Interviewer: The target is a DUF2188 domain-containing protein, with this sequence: MSKTRHVVPNSDGGWDSKKGGAERASKHFETKKDAETYSRDLSRKEGSELFIHGKDGKIQRKDSHGNDKFPPRG

The starting nanobody, numbered sequentially along its chain, is: QVQLVESGGGLVQPGGSLRLSCAASGFTYSPVIMGWYRQAPGKQRELVARFTIFGITHYADSVKGRFTISGDNAKNTVYLQMNSLKPEDTAVYYCNAVVINRARGAPIEYYWGQGTQVTVSS

Predicted structure:
Amino acid sequence: MSKTRHVVPNSDGGWDSKKGGAERASKHFETKKDAETYSRDLSRKEGSELFIHGKDGKIQRKDSHGNDKFPPRG
Amino acid sequence: QVQLVESGGGLVQPGGSLRLSCAASGFTYSPVIMGWYRQAPGKQRELVARFTIFGITHYADSVKGRFTISGDNAKNTVYLQMNSLKPEDTAVYYCNAVVINRARGAPIEYYWGQGTQVTVSS
């Protein structure tokens, strides 16, 4: 069963990196780009799949680090 | 057997209220996103509201301030409270669920309910 890492918007502003199932963010960032960069590196080290969420609540991207055959749809 | 079971639709006068429910069952992994879409006759299906396990809510501009999406994690159910209903809210309302399959490389899974009719008319 694959571990998950998520980049999500924070309701108080900015963006969070969260491990799947965790209540607290691992780290908070002002920009989405910085949260993505941190989370991509961390997901590679963790062996987790990375999911990027939009402010509208959609999953925008999925990165399985070379195993992603079916990227997210709208 | 994956199911999304919608309820709460009906006929209501302008200014009235309805509460839609969508109960999710049969999922190996609980949905990470649940939402409501609607489709009026002759129009494309459009987002109404979305709710995620990370606490993100998102509303179409046309319903902000009138509709509230909420969830009950203990029952795997999402609700749409619709207040101050207008004739332009008349549509079939569909529940949607988005599921992350935990097999590595597996596609994200998207599920839809059968729809419930909401009619707002004098």

Designer: All the structures and effects discussed here are model predictions, untested by experiment.

Interviewer: The first design puts leucine in place of the binder's Val98, a CDR3 residue that just grazes target Ile59. Is it predicted to bind more strongly than the starting sequence?

Designer: No, more weakly. Leucine still only grazes Ile59, while binder Ile33 loses target Lys58 and binder Tyr110 stops packing on target Arg73. The larger side chain may disturb its neighbours without adding useful contact. The start remains the incumbent, the design to beat.

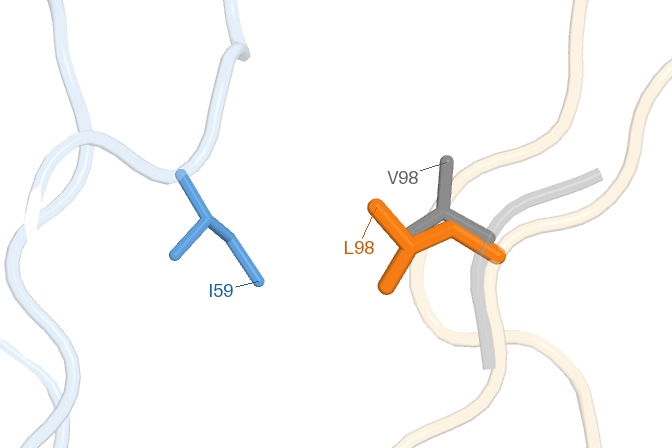
Leucine in place of Val98 beside Ile59, with the old side chain gray, the new one orange and target residues blue. Dashes in these pictures mark polar contacts in a single prediction; the discussion ignores those that don't recur across predictions.

Interviewer: Next come tyrosine in place of Phe54, in CDR2, and leucines in place of Ile100 and Ile108, in CDR3. Phe54 rests on target His6, Val8, Lys18 and His53. Both isoleucines touch target Phe51 and Ile59, and Ile108 also reaches Pro72. Would this design bind any differently?

Designer: Yes, more weakly, by prediction. Tyr54 loses target His6, Leu100 loses Ile59 and Leu108 loses Pro72. Even these conservative replacements seem to loosen the fit, though their effects can't be separated.

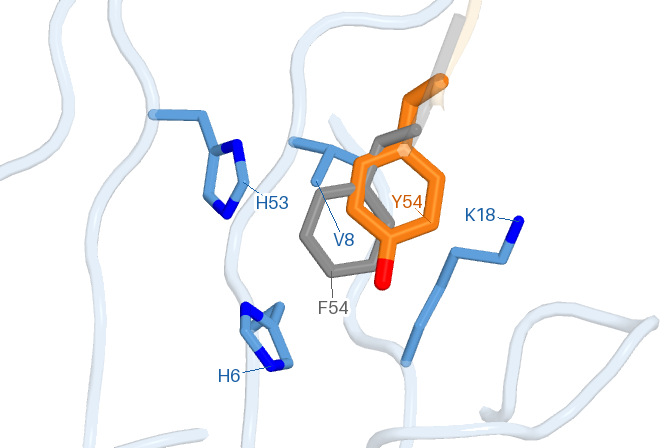
Tyrosine in place of Phe54, with target His6, Val8, Lys18 and His53.

Interviewer: Take valine in place of Ile56, phenylalanine in place of His58 and glutamate in place of Arg102. In CDR2, Ile56 touches target Pro9 and Gly57, and His58 touches Asp56. In CDR3, Arg102 lies against target Met1 and Thr4 and pairs backbones with Ser2. Would these disrupt binding?

Designer: No, they enhance predicted binding, and all carry forward into a new incumbent. Each keeps its predecessor's contacts, but CDR3 resettles. Binder Gly105 gains a backbone hydrogen bond to target Lys62, and binder Ala106 packs against target Glu49 and Phe51, while binder Arg104 lets go of the target. That may be a better seating, but no single replacement can take the credit.

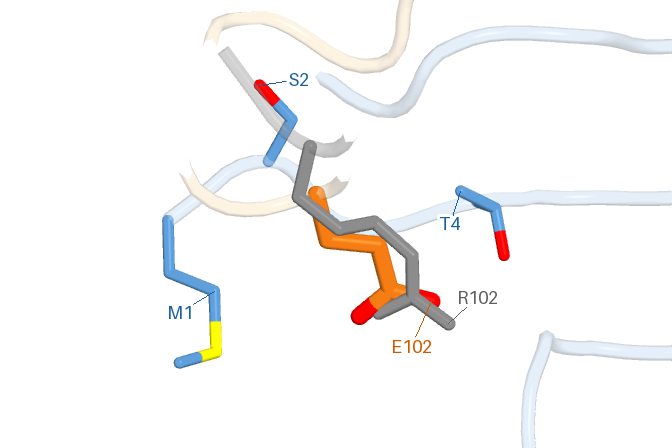
Glutamate in place of Arg102, with target Met1, Ser2 and Thr4.

Interviewer: Consider glutamine in place of Phe54, leucine in place of Phe58 and glycine in place of Ile108. These positions cover the target's patch around Val8, its Asp56, and its Phe51 and Ile59, respectively. What's that likely to do to binding?

Designer: Likely diminish it greatly. No reliable bound arrangement emerges. Removing both rings and the isoleucine side chain probably strips away too much nonpolar surface.

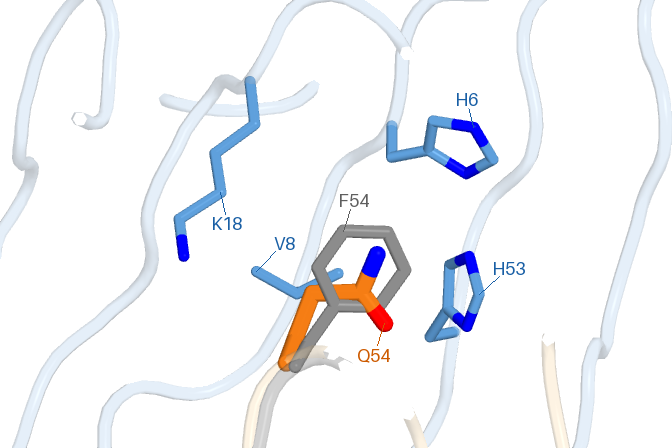
Glutamine in place of Phe54, laid onto the earlier design's pose, with target His6, Val8, Lys18 and His53.

Interviewer: Describe how a design with tyrosine in place of Val98, at the edge of target Ile59, compares with the incumbent.

Designer: It is predicted to bind far more weakly. The ring hardly reaches Ile59 either, and binder Ala106 comes off target Glu49 and Phe51, although binder Arg104 regains a hydrogen bond to the backbone of target Gly47. Together with the leucine result, this suggests that bulk at position 98 unsettles the loop.

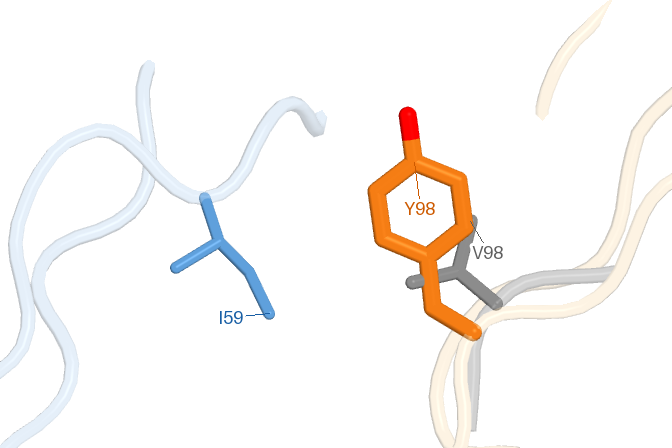
Tyrosine in place of Val98, beside target Ile59.

Interviewer: Now leucine in place of Ile33, isoleucine in place of Phe54 and valine in place of Glu102. Ile33, in CDR1, contacts target Lys58 and Ile59, Phe54 covers the Val8 patch, and Glu102 runs along the target's N-terminus. Is this likely to hurt the interaction?

Designer: Yes, it likely hurts badly, and the model cannot place the binder with confidence. All the new side chains are hydrophobic, so greasiness alone appears insufficient. Which one is responsible remains open.

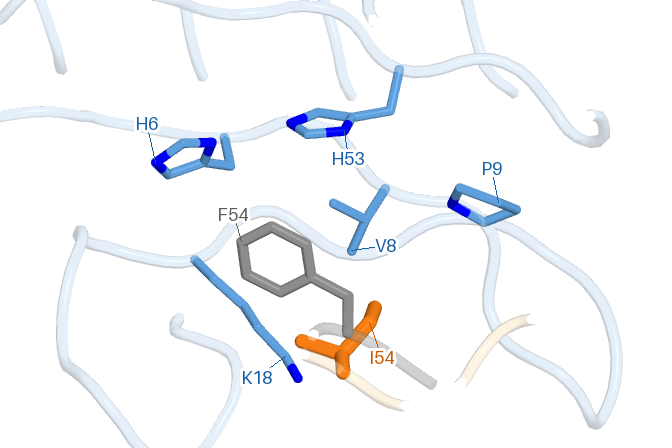
Isoleucine in place of Phe54, laid onto the earlier design's pose, with target His6, Val8, Pro9, Lys18 and His53.

Interviewer: Ile100 sits on target Phe51 and Ile59. Is a design with lysine in place of Ile100 a stronger binder than the incumbent?

Designer: No, it is predicted to be much weaker, with no dependable complex. Lysine brings a charge to a nonpolar surface, where giving up its surrounding water would probably go uncompensated.

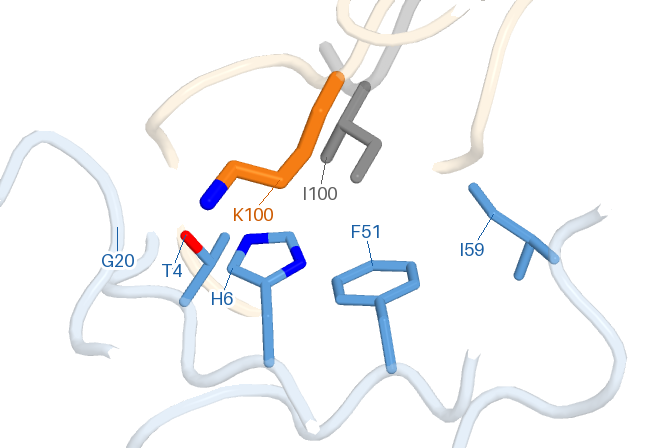
Lysine in place of Ile100, laid onto the earlier design's pose, with target residues including Phe51 and Ile59.

Interviewer: Would leucine in place of Phe54 alone, against target His6, Val8, Lys18 and His53, change binding?

Designer: Yes, expected binding is far weaker, and no convincing pose is found. Leucine keeps the hydrophobic character, so the patch probably needs the breadth and flatness of the phenyl ring.

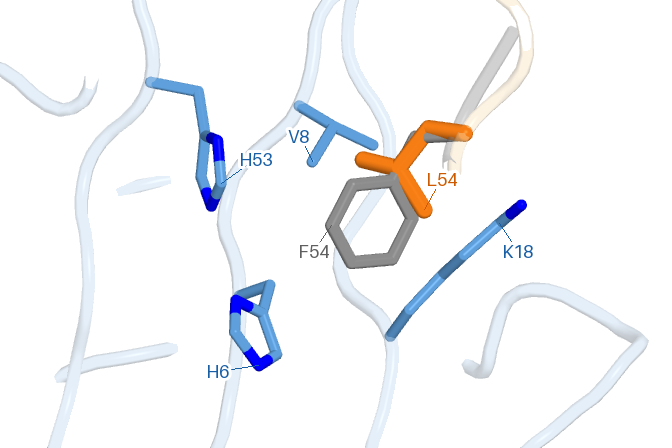
Leucine in place of Phe54, laid onto the earlier design's pose, with target His6, Val8, Lys18 and His53.

Interviewer: Arg50, in CDR2, hydrogen-bonds to the backbone of target Asp56 and lies against Gly57 and Lys58. Would asparagine in place of Arg50 disrupt binding?

Designer: No, it improves modelled binding, and this design becomes the incumbent. Asparagine keeps the hydrogen bond but gives up the packing. In the binder's framework, Tyr37 now meets target Lys58, and Leu47 meets target Asp56 and Lys58. The shorter side chain plausibly lets this target loop approach the framework, and it removes a positive charge beside the lysine.

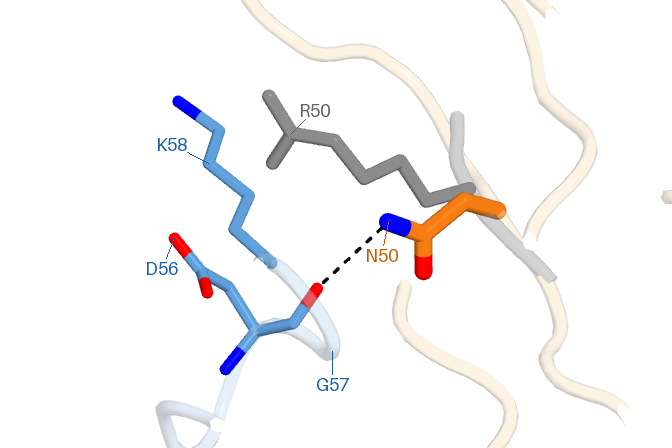
Asparagine in place of Arg50, with target Asp56, Gly57 and Lys58.

Interviewer: What are lysine in place of Val56, isoleucine in place of Phe58 and asparagine in place of Gly105 likely to do? The old residues meet target Pro9, Asp56 and Lys62, respectively, the glycine through a backbone hydrogen bond.

Designer: Likely diminish binding sharply, with no trustworthy pose left. A charge near the proline, a missing ring or a less flexible CDR3 could each contribute.

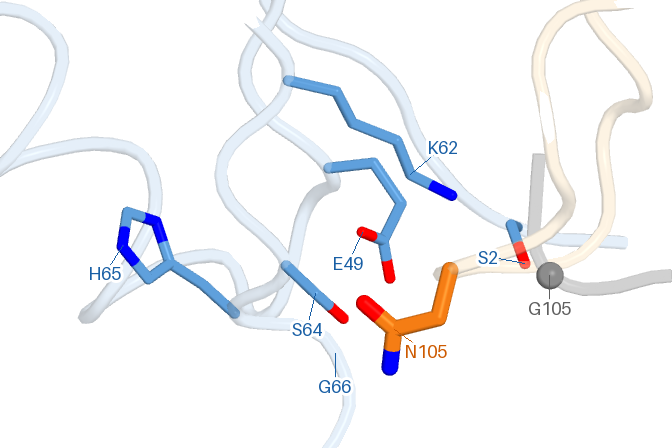
Asparagine in place of Gly105, laid onto the earlier design's pose, with target residues including Glu49 and Lys62.

Interviewer: In the incumbent, Phe54 covers its usual patch and also makes a backbone hydrogen bond to target Lys18. Describe binding with tyrosine in place of Phe54 alone.

Designer: It is much weaker in the prediction. The ring touches the same residues, but the Lys18 hydrogen bond disappears, as does binder Gly105's bond to target Lys62. The added hydroxyl may shift the ring enough to upset the wider fit.

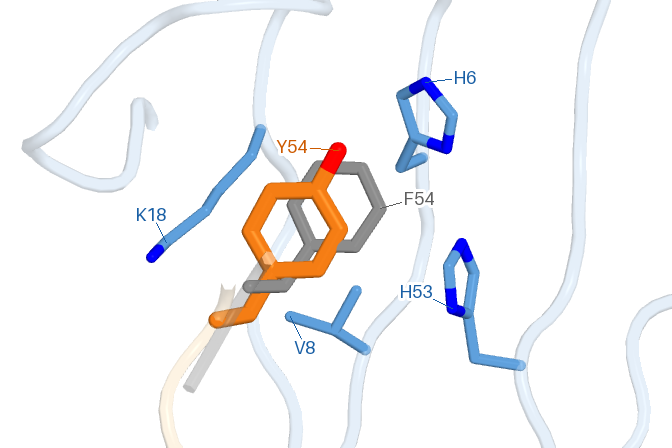
Tyrosine in place of Phe54, with target His6, Val8, Lys18 and His53.

Interviewer: Take asparagine in place of Phe54, serine in place of Ala103 and aspartate in place of Gly105. Phe54 holds the Val8 patch, Ala103 brushes target Met1, and Gly105 bonds to target Lys62. Are these likely to hurt?

Designer: Yes, probably severely. Asn54 keeps target Val8 and Lys18 and bonds to Pro9's backbone, but leaves both histidines. Ser103 brushes target Lys3, Asp105 keeps its backbone bond, and binder Glu102 unpairs from target Ser2. Losing the ring is a plausible cause, though it isn't isolated here.

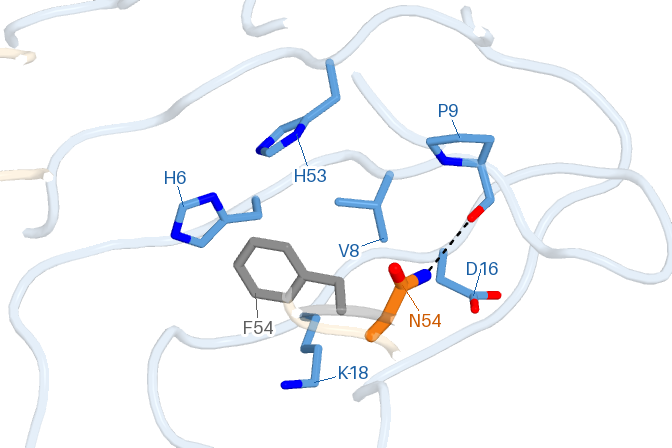
Asparagine in place of Phe54, with target His6, Val8, Pro9, Asp16, Lys18 and His53.

Interviewer: Phe58 packs against target Asp56. Does histidine in place of Phe58, restoring the starting residue, give a stronger binder?

Designer: No, a far weaker one, as computed. Histidine keeps Asp56 and adds a hydrogen bond to the backbone of target Lys55. However, binder Thr52 leaves target Gly57, Glu102 unpairs from target Ser2, and Gly105 switches from target Lys62 to Glu49. A larger, six-membered ring seems to seat the binder better, despite that extra bond.

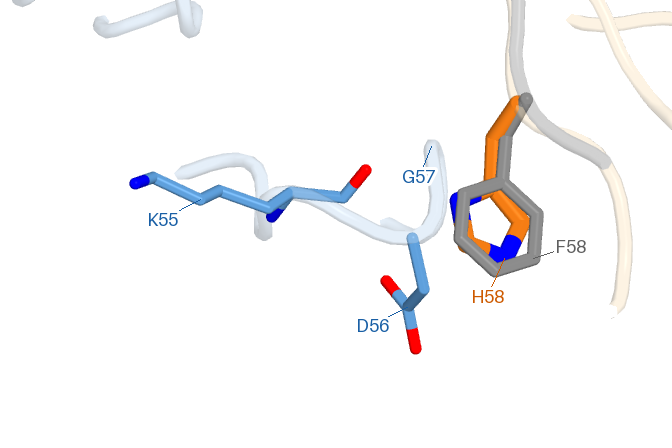
Histidine in place of Phe58, with target Lys55, Asp56 and Gly57.

Interviewer: Ala106 nestles against target Glu49 and Phe51, its backbone bonded to Lys62. Would tryptophan in place of Ala106 make any difference?

Designer: Yes, predicted binding is far weaker. Tryptophan keeps target Glu49 and Lys62 but trades Phe51 for Lys3 and Thr4. Binder Phe54 also loses target His53, and the Thr52 contact and Glu102 backbone pairing go too. The large ring probably wedges the partners out of alignment.

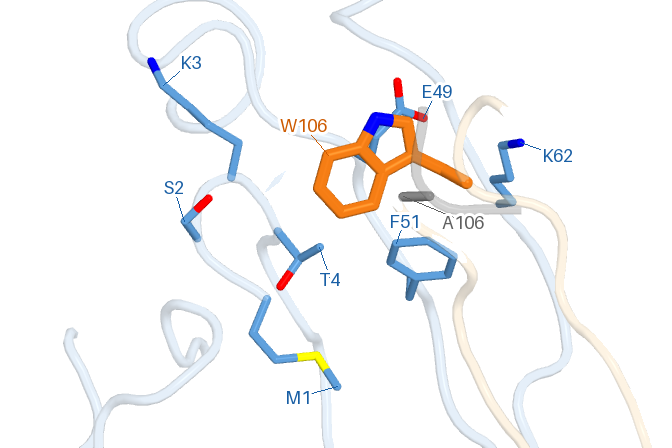
Tryptophan in place of Ala106, with target residues including Lys3, Thr4, Glu49, Phe51 and Lys62.

Interviewer: Would glutamine in place of Ile100, over target Phe51 and Ile59, disrupt binding?

Designer: Yes, heavily in the model, which finds no credible complex. Glutamine is neutral, so lysine's charge was probably not the whole problem. This surface appears to need a nonpolar partner.

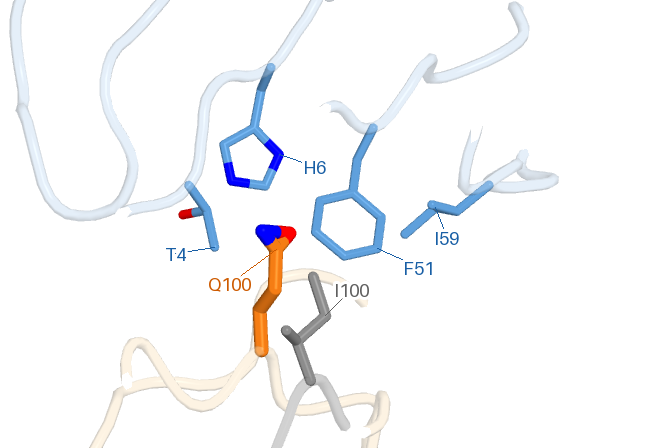
Glutamine in place of Ile100, laid onto the earlier design's pose, with target Thr4, His6, Phe51 and Ile59.

Interviewer: What's tyrosine in place of Phe58, the ring on target Asp56, likely to do?

Designer: Likely nothing, so phenylalanine stays. Tyrosine packs on Asp56 just the same. It preserves the six-membered ring, and there seems to be room for a hydroxyl here, unlike at position 54.

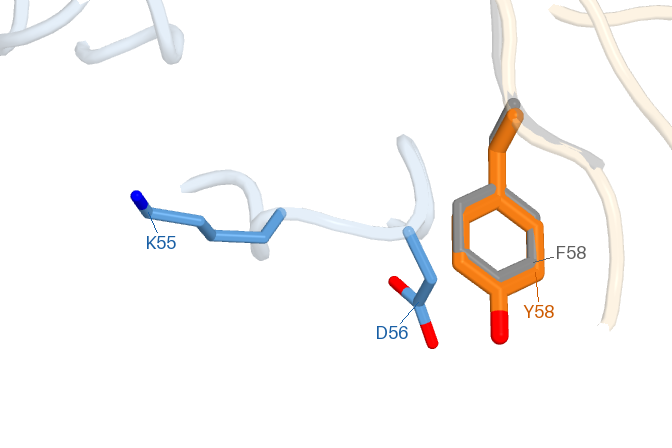
Tyrosine in place of Phe58, with target Lys55 and Asp56.

Interviewer: Val56 touches target Pro9. Describe binding with leucine in place of Val56.

Designer: It is expected to bind about as well as the incumbent, which keeps its valine. Leucine also rests on Pro9, so the position seems tolerant of modest changes in aliphatic size.

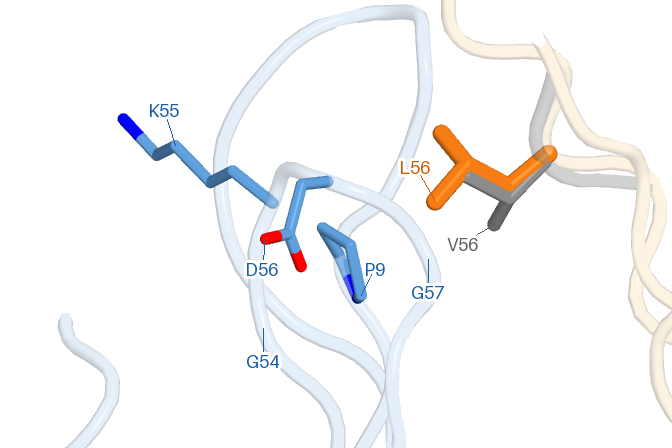
Leucine in place of Val56, with target Pro9 and the loop from Gly54 to Gly57.

Interviewer: Tyr29, in CDR1, lies against target Met1. Is aspartate in place of Tyr29 likely to hurt?

Designer: Yes, likely a great deal. Aspartate finds no lasting contact and the binder shifts. Ile33 loses target Lys58, Thr52 loses target Gly57, and Phe54 loses its bond to target Lys18. A short, charged side chain is a poor match for methionine, and the tyrosine may help orient the whole binder.

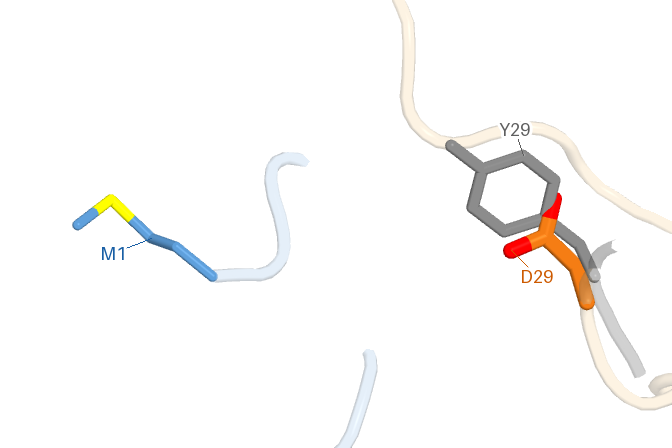
Aspartate in place of Tyr29, beside target Met1.

Interviewer: Consider valine in place of Ile33, glutamate in place of Ala106 and phenylalanine in place of Tyr110. Ile33 touches target Lys58 and Ile59, Ala106 meets Glu49, Phe51 and Lys62, and Tyr110, in CDR3, now has no consistent contact. Is this a stronger binder?

Designer: No, much weaker by prediction, without a reliable pose. Glutamate could crowd and repel target Glu49, and valine could thin the packing, but neither is isolated.

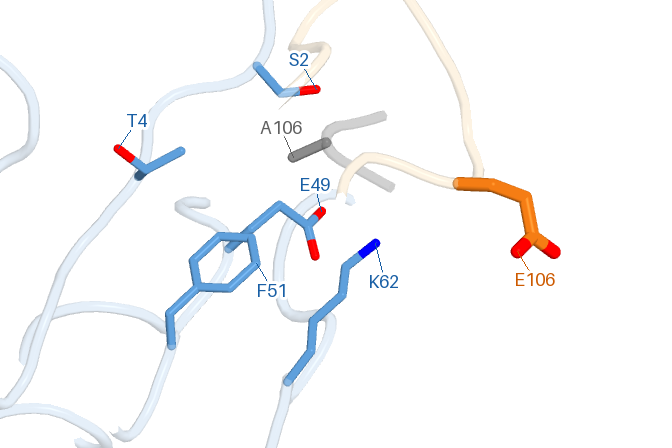
Glutamate in place of Ala106, laid onto the earlier design's pose, with target Ser2, Thr4, Glu49, Phe51 and Lys62.

Interviewer: Which design comes out best overall?

Designer: The one carrying Asn50, Val56, Phe58 and Glu102. Its predicted binding is far better than the start's, with moderate confidence in the interface. Its sequence is: QVQLVESGGGLVQPGGSLRLSCAASGFTYSPVIMGWYRQAPGKQRELVANFTIFGVTFYADSVKGRFTISGDNAKNTVYLQMNSLKPEDTAVYYCNAVVINEARGAPIEYYWGQGTQVTVSS

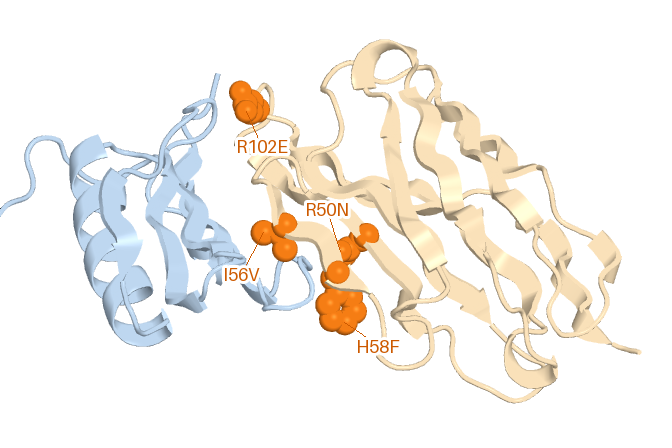
The final complex, with the target pale blue, the binder pale orange and side chains that differ from the start as orange spheres.

Interviewer: What does this target want from a binder?

Designer: The predictions favor well-fitted nonpolar side chains on its strands. That means phenylalanine at binder position 54, over target His6, Val8, Lys18 and His53, and isoleucine at 100, over target Phe51 and Ile59. Binder Ile33 and Ile108 also meet Ile59, though neither is replaced on its own.

Against the target loop containing Asp56, they favor a short asparagine at binder position 50, which seems to let the framework join in, and phenylalanine or tyrosine at 58. Valine or leucine at 56 suits target Pro9. Binder Tyr29 covers target Met1, while the CDR3 backbone bonds to target Ser2 and Lys62.

They argue against extra bulk at binder positions 98 and 106, polar side chains at 100, aspartate at 29, histidine at 58, and even close relatives of phenylalanine at 54.